# Shaping a minibinder against a helix-turn-helix protein

The target is a helix-turn-helix protein from Betaproteobacteria, or possibly one domain of it: MRPSTNQPLMEALALELKVRRRELGLTQEDLAGRCNLDRPYISLIEVARKQPTLSVLYRLSEALELPLSCFMGRVQARYQNEHAMSQLTSTNSATDSVGGPAVEQS

The starting design is a 71-residue minibinder: LRDLKPYLDEEDEFYYELAARLYDYFRRNGLSDRERARIAREVGRNFSPSEFELLAYILREQFGVSIYFLQ

This is the structural model for those sequences.
């Protein structure tokens, strides 16, 4: 199975990571220290260049003082909102564009 | 190319400045494969993989110059 790139999901993760980090008043260096990760790796996630593993996501959620489910819930909500906005900007309302999310791979 | 500065954290300043200095070096000395390989090796000696990738990302996205990790 070839891994698919979901760039909109990576962008949602990147933005929520940055937002939560700023809510806590943390620099990228502070967050990296909490996670025992390299600061440049945090930077690459925050520009949506790197997709973190599940293990890294767990360490990030702990460092961000949120349960993993809560952090990922915020990511999911942002991703779904962007998807909904994309559908609202379609000029063809109520046509066969309702056919559900086909594989939207990049 | 597009301006990356609004998307980079303040803490990336070192890597942004290093990328700009490398771009200036390549502009003066040419973009031969040999020069790119030499610089990539020199940088790779002293940088972690994540540090190298961040530098290479900025160099490519901001300045249009590619370097690749070499052993």
């Amino acid at each position: 199975m070839r891994p698919s790139t979901n760039q909109p999901l990576m962008e949602a993760l990147a933005l929520e990571l940055k937002v939560r980090r700023r809510e806590l008043g943390l620099t990228q260096e502070d967050l990296a220290g909490r996670c025992n990760l390299d600061r440049p790796y945090i930077s690459l996630i925050e520009v949506a260049r790197k997709q973190p593993t599940l293990s890294v996501l767990y360490r990030l959620s702990e460092a961000l003082e949120l349960p993993l489910s809560c952090f990922m819930g915020r990511v999911q909500a942002r991703y779904q909102n962007e998807h909904a906005m994309s559908q609202l900007t379609s000029t063809n309302s109520a046509t066969d564009s309702v056919g559900g999310p086909a594989v939207e791979q990049s | 190319l597009r301006d990356l500065k609004p998307y980079l954290d303040e803490e990336d300043e070192f890597y942004y400045e290093l990328a700009a200095r490398l771009y200036d070096y390549f502009r003066r000395n040419g973009l031969s494969d040999r020069e790119r390989a030499r610089i990539a090796r020199e940088v790779g000696r002293n940088f972690s993989p994540s540090e190298f990738e961040l530098l290479a990302y900025i160099l490519r996205e901001q300045f249009g110059v590619s370097i690749y990790f070499l052993q």

The site on the target combines a nonpolar stretch (Pro40, Tyr41, Leu44 and Val47) with positive charges (Arg21, Arg22, Arg39, Arg49 and Lys50) and several polar and acidic neighbors. The binder meets it with its first and third helices and its N-terminal loop.

None of these binders has been made or assayed; all structures and binding effects are predictions. Each design adds substitutions to the template, the best design so far, and replaces it only by coming out ahead.

## The third helix and target Arg49

What does Y57L do? Binder Tyr57, on the third helix, rests against target Val47 and Arg49.

Result: The substitution is computed to be favorable, and this design becomes the template. Leu57 keeps only the Arg49 contact, but binder Leu4 now reaches target Val47, and binder Glu61 forms a salt bridge with Arg49. The smaller side chain may let these neighbors settle closer.

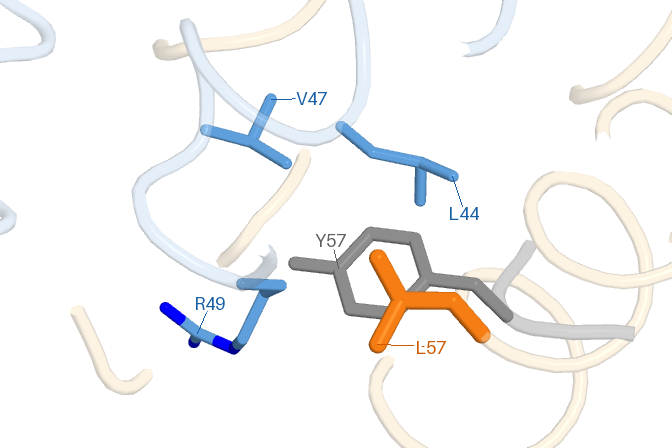
Y57L beside target Leu44, Val47 and Arg49, with the old side chain gray, the new one orange and target residues blue. In every panel, a dashed line is a polar contact in that particular model; the discussion ignores those that don't recur across predictions.

What happens with R36A and L57Y together? Binder Arg36, on the second helix, has no lasting contact with the target, while Leu57 leans on target Arg49.

Result: The pair comes out far behind in the prediction, with no reliable binding position. This design differs from the starting one only by R36A, so Arg36 may matter indirectly, perhaps by supporting the binder's fold.

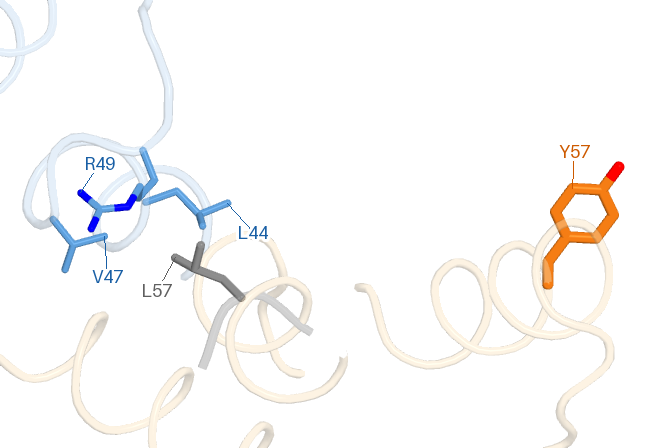
L57Y laid onto the template's pose, near target Leu44, Val47 and Arg49.

How does L57Y fare alongside I67V? Binder Leu57 touches target Arg49, and binder Ile67 lies in a loop outside the interface.

Result: This design is computed to be unfavorable. Tyr57 regains target Val47, but binder Leu4 loses it, and the bridge from binder Glu61 to target Arg49 disappears. The reversal suggests that the ring crowds its neighbors, although I67V may contribute.

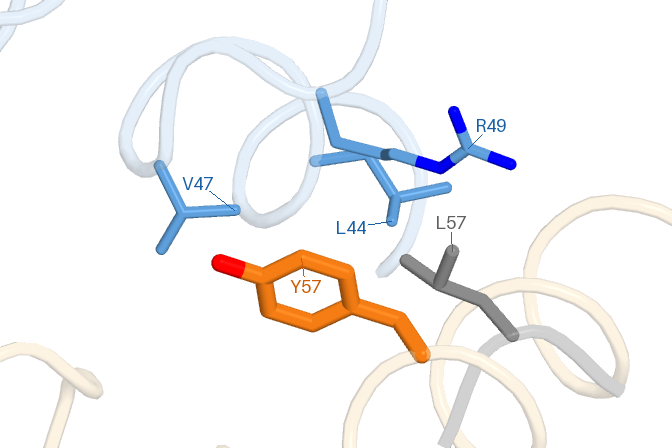
L57Y with target Leu44, Val47 and Arg49.

## The acidic side chains and the nonpolar center

What if E11Q and E53L remove two negative charges? Binder Glu11 hydrogen-bonds to the backbone of target Gln28 and lies against Arg39, close to the like-charged Glu29. Binder Glu53 touches target Leu44 and pairs with Lys50.

Result: The design falls far behind in the prediction. The binder sits differently, with Gln11 making no steady contact and Leu53 meeting target Val47. The acids probably help set the binder's orientation, though their roles are not separated here.

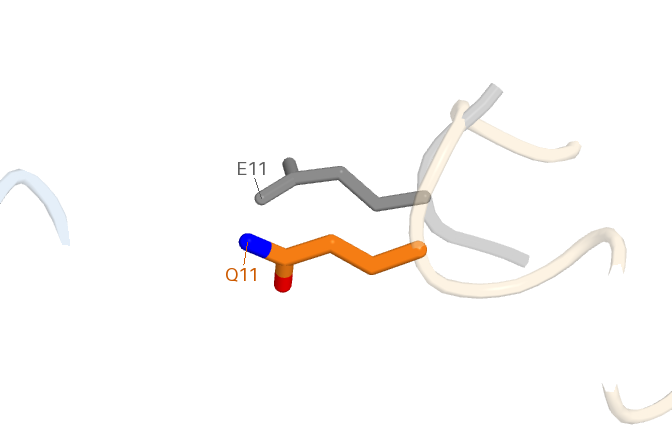
E11Q, with the template binder laid onto this design's pose.

How do L4W and D9T affect the N-terminal loop? Binder Leu4 contacts target Val47. Binder Asp9 forms salt bridges with target Arg21 and Arg22 and touches Gln28, near the acidic Glu46.

Result: Together they are computed to be strongly unfavorable, and the binder cannot be placed with confidence. Threonine has no charge to offer the arginines, and tryptophan may be too large for the space; either could be responsible.

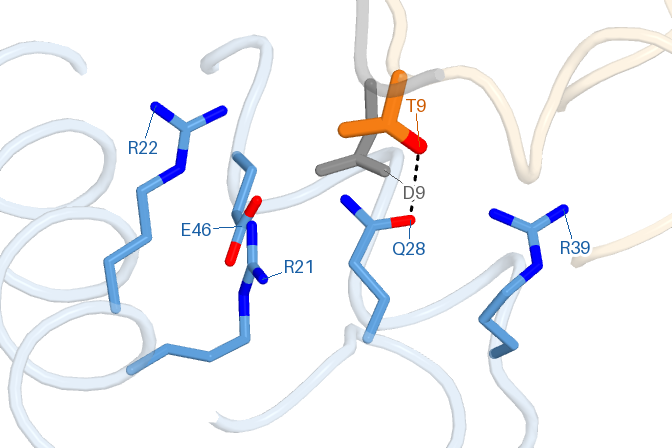
D9T among target Arg21, Arg22, Gln28, Arg39 and Glu46.

What do E53W and L54V do at the center? Both original binder residues touch target Leu44, with Glu53 also bridging to target Lys50 and Leu54 covering target Pro40.

Result: The prediction puts this design far behind and gives no dependable pose. Tryptophan gives up the charge pair, while valine is shorter than leucine and less suited to a helix, so both may carry a cost.

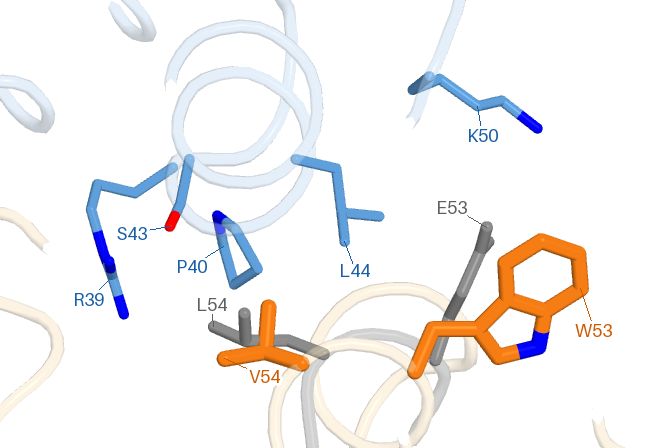
L54V and E53W facing target Arg39, Pro40, Ser43, Leu44 and Lys50.

What about L4D with E51W? Binder Leu4 sits against target Val47, and binder Glu51 against target Pro40.

Result: This combination is computed to be highly unfavorable, leaving the binder's placement uncertain. Plausibly, aspartate is a poor partner for a nonpolar valine, or tryptophan needs more room than there is beside Pro40.

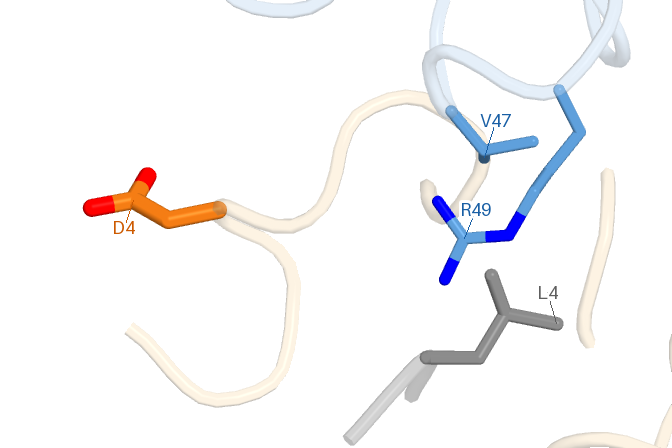
L4D laid onto the template's pose, near target Val47 and Arg49.

Where do D9Y and L54I lead? Binder Asp9 pairs with target Arg21 and Arg22, and binder Leu54 spans target Pro40 and Leu44.

Result: The design comes out far behind in the prediction, without a convincing binding arrangement. As with D9T, the charge facing the arginines is gone. Isoleucine also branches closer to the backbone than leucine, which could disturb the central packing.

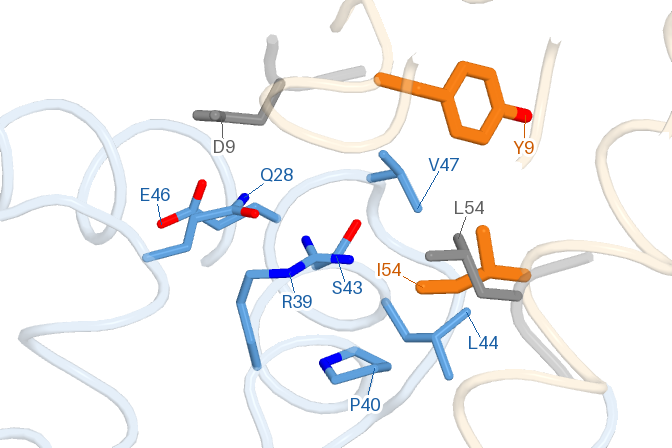
L54I and D9Y with target residues including Gln28, Pro40, Leu44 and Glu46.

What follows when E53R and E61K reverse two charges? Binder Glu53 forms a salt bridge with target Lys50, as binder Glu61 does with target Arg49.

Result: The double reversal is computed to be very unfavorable, and no trustworthy pose emerges. In the template's orientation, two attractive pairs would become repulsive, which is the likely explanation.

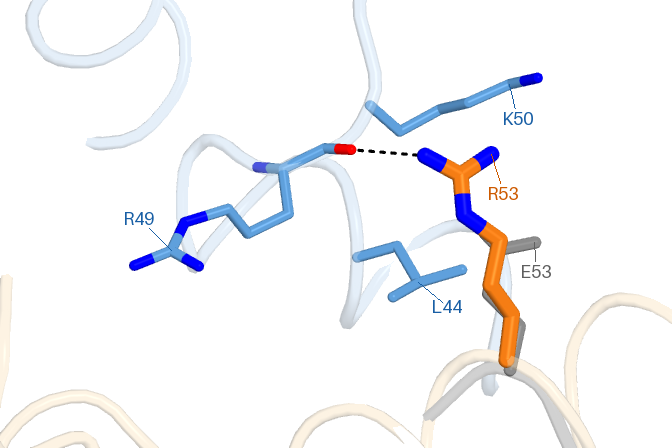
E53R beside target Leu44, Arg49 and Lys50.

How does the third helix respond to L54M and R60Y? Binder Leu54 touches target Pro40 and Leu44, whereas binder Arg60 has no regular partner on the target.

Result: The pair comes out behind in the prediction. Met54 keeps Leu44 but loses Pro40, Tyr60 stays unengaged, and binder Ser50 gains a contact with target Asp38. Leucine's forked end may span the patch better than methionine's flexible chain, though R60Y could also matter.

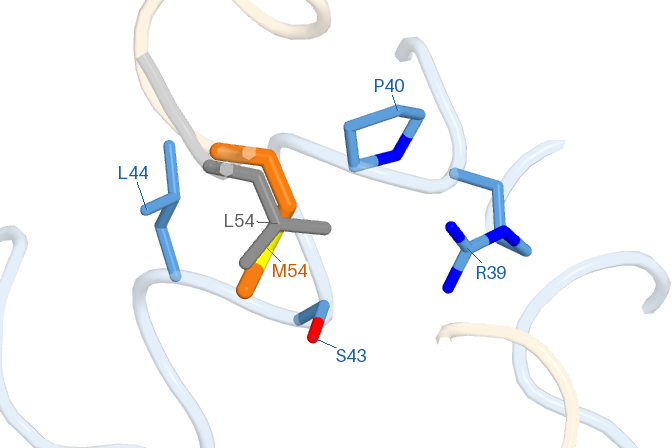
L54M against target Arg39, Pro40, Ser43 and Leu44.

## In and around the contact helices

What is the effect of G44A and Q62E? Neither binder Gly44, on the second helix, nor Gln62, on the third, makes steady contact with the target.

Result: This design comes out ahead in the prediction and becomes the template. Both new residues stay outside the interface, while binder Arg2 gains a backbone hydrogen bond with target Arg49. Alanine may steady its helix, and glutamate may suit the positive site from a distance, but neither can be credited alone.

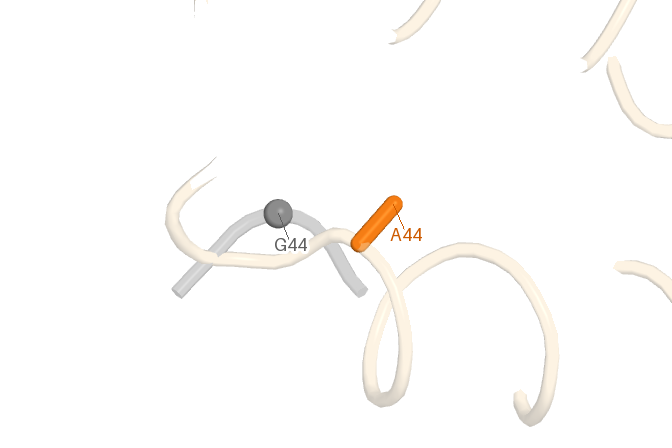
G44A in the binder.

How do two aromatic residues, E10Y and E11W, behave on the first helix? Binder Glu10 has no consistent target contact. Binder Glu11 hydrogen-bonds to the backbone of target Gln28 and Glu29 and also engages Arg39.

Result: They are computed to be strongly unfavorable, with no well-defined complex. Tryptophan's side chain cannot accept hydrogen bonds as a carboxylate does, and losing two negative charges may add to the cost.

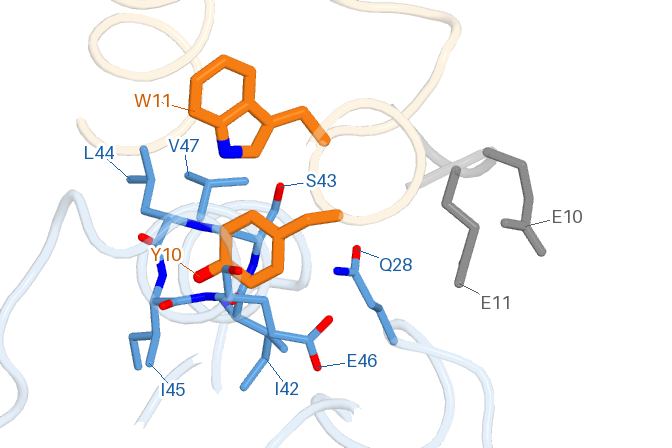
E11W and E10Y laid onto the template's pose, with target residues including Gln28, Ser43 and Glu46.

What does L57E do on its own? It puts a negative charge where binder Leu57 lies against target Arg49.

Result: In the prediction, it lands far behind. Glu57 keeps the contact and adds a salt bridge to Arg49, and binder Asp9 gains one with target Arg22, but binder Arg2 loses its backbone bond to Arg49. The contacts do not readily explain so large a drop. Perhaps pulling a carboxylate out of water here costs more than the bridge returns.

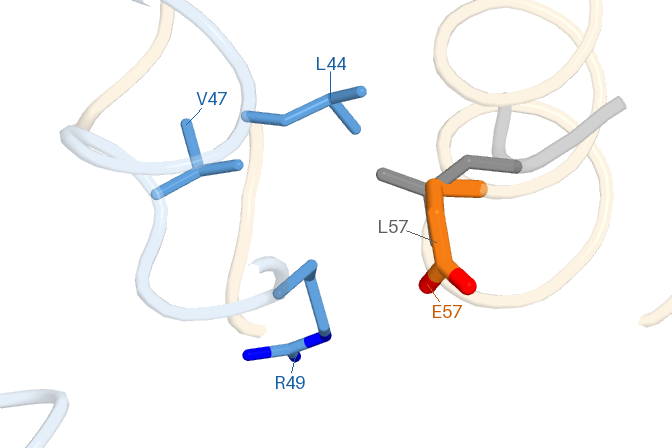
L57E next to target Leu44, Val47 and Arg49.

What comes of F14P and I39V? Binder Phe14, early in the first helix, and Ile39, in the second, both lack steady target contacts.

Result: The pair is computed to be favorable and is carried into the template. Neither new residue engages the target, and binder Glu11 stops packing against target Gln28, so the contacts leave the gain unexplained. A subtle adjustment of the binder's own fold is one possibility.

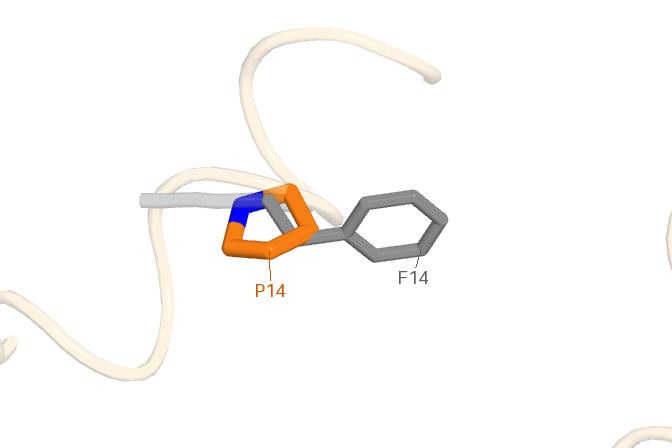
F14P in the binder.

## The N-terminal loop and the edges of the patch

What changes with L8Y and S50W? Binder Leu8 only grazes target Val47, and binder Ser50 sits against target Pro40 and Tyr41.

Result: The design comes out far behind in the prediction. Trp50 keeps both partners and adds target Asp38 and Lys50, and binder Glu11 regains target Gln28. However, Tyr8 finds no steady partner, and binder Arg2 loses its bond to target Arg49. The added bulk may unsettle the loop or the overall fit.

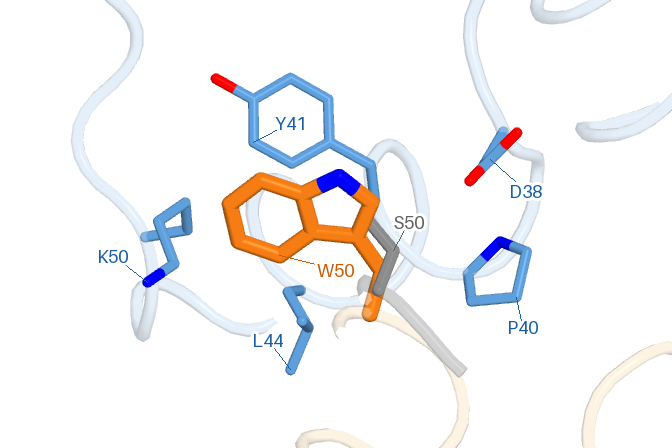
S50W among target Asp38, Pro40, Tyr41, Leu44 and Lys50.

How do L57Y and I67V fare on the present template? Binder Leu57 still rests on target Arg49, and binder Ile67 remains outside the interface.

Result: Here too they are computed to be unfavorable. Tyr57 touches target Val47 and Arg49, and the pose shifts, bringing binder Pro6 against the target's Glu11, Ala14 and Val47. Binder Leu4 and Tyr7 lose Val47, and Arg2 loses its backbone bond. The ring again seems to compete with the loop for space.

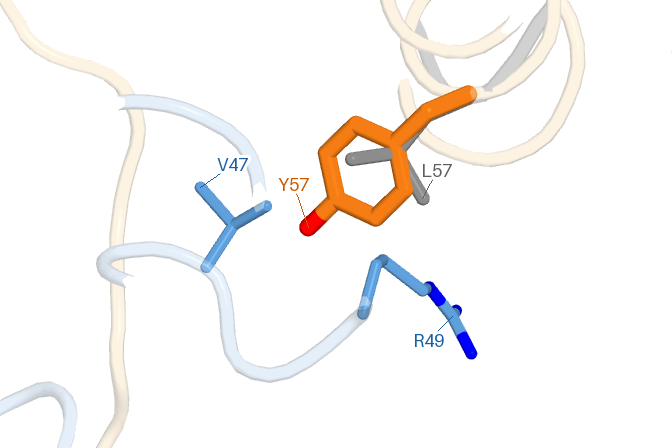
L57Y near target Val47 and Arg49, with the template binder laid onto this design's pose.

What happens when D12L joins E53D? Binder Asp12 pairs with target Arg39 and hydrogen-bonds to Ser43. Binder Glu53 reaches across target Leu44 to Lys50.

Result: The prediction leaves this design far behind, with its position unresolved. Leucine can make neither of Asp12's polar interactions, and Asp53, though still negative, may be too short to serve both partners.

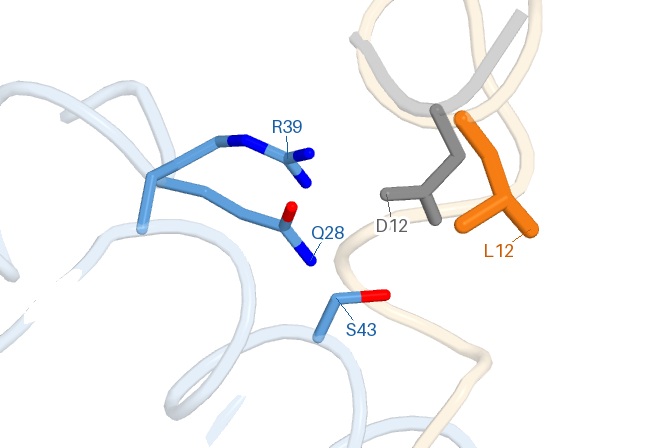
D12L laid onto the template's pose, beside target Gln28, Arg39 and Ser43.

And L4Y with L57N? These two binder leucines contact target Val47 and Arg49, respectively.

Result: The combination is computed to be highly unfavorable and yields no reliable pose. Short, polar asparagine probably packs poorly along the arginine, and tyrosine may not fit the loop's niche beside Val47.

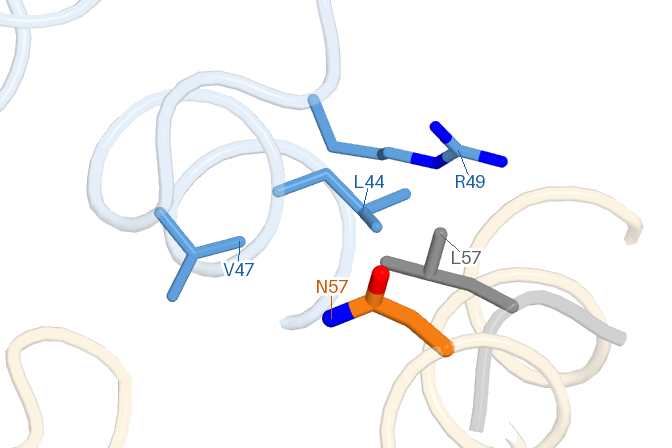
L57N with target Leu44, Val47 and Arg49.

What do R2Q and S50V bring? Binder Arg2 has a backbone hydrogen bond with target Arg49, and binder Ser50 touches target Pro40 and Tyr41.

Result: They come out behind in the prediction. Gln2 preserves the backbone bond and Val50 adds target Asp38 to its contacts, but binder Tyr7 loses target Val47. That loss, or valine's modest liking for helices, may account for the outcome.

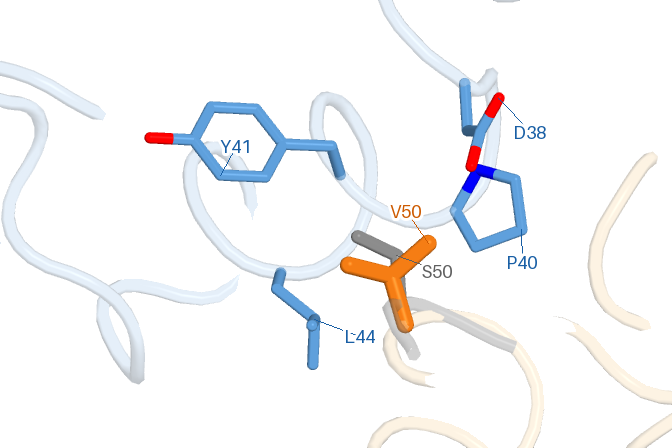
S50V near target Asp38, Pro40, Tyr41 and Leu44.

## The interface as a whole

The best design carries Y57L, G44A, Q62E, F14P and I39V. It comes out far ahead of the starting design in the prediction, with a confidently modelled interface.

Its sequence is: LRDLKPYLDEEDEPYYELAARLYDYFRRNGLSDRERARVAREVARNFSPSEFELLALILREEFGVSIYFLQ

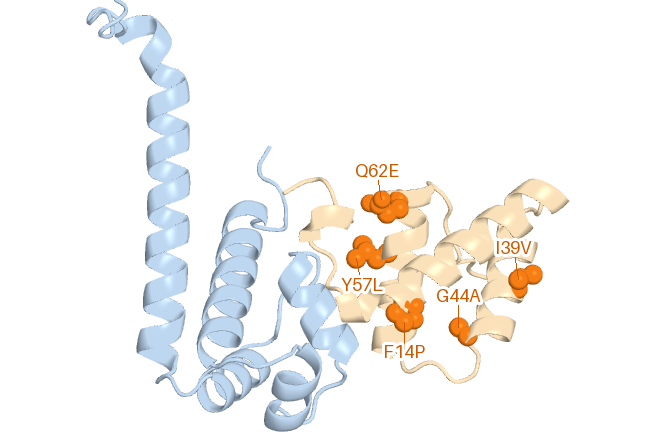
The whole final complex, with the target pale blue, the binder pale orange and side chains that differ from the start as orange spheres.

The predictions favor a binder whose acids meet the target's positive charges: binder Asp9 with target Arg21, Glu11 and Asp12 with target Arg39, Glu53 with target Lys50, and Glu61 with target Arg49. Every design that replaces one of these acids falls far behind, although each carries two substitutions.

For packing, they favor leucine at binder position 54 against target Pro40 and Leu44, at 57 against target Arg49, and at 4, where it shares target Val47 with binder Tyr7. A small serine appears to suit binder position 50, over target Pro40 and Tyr41. Residues outside the interface deserve attention too, since four of the five retained substitutions make no steady target contact.

The predictions argue against removing or reversing the paired charges, crowding the interface with large aromatic rings, and placing tyrosine or an acid at binder position 57, even when the new side chain gains a contact of its own.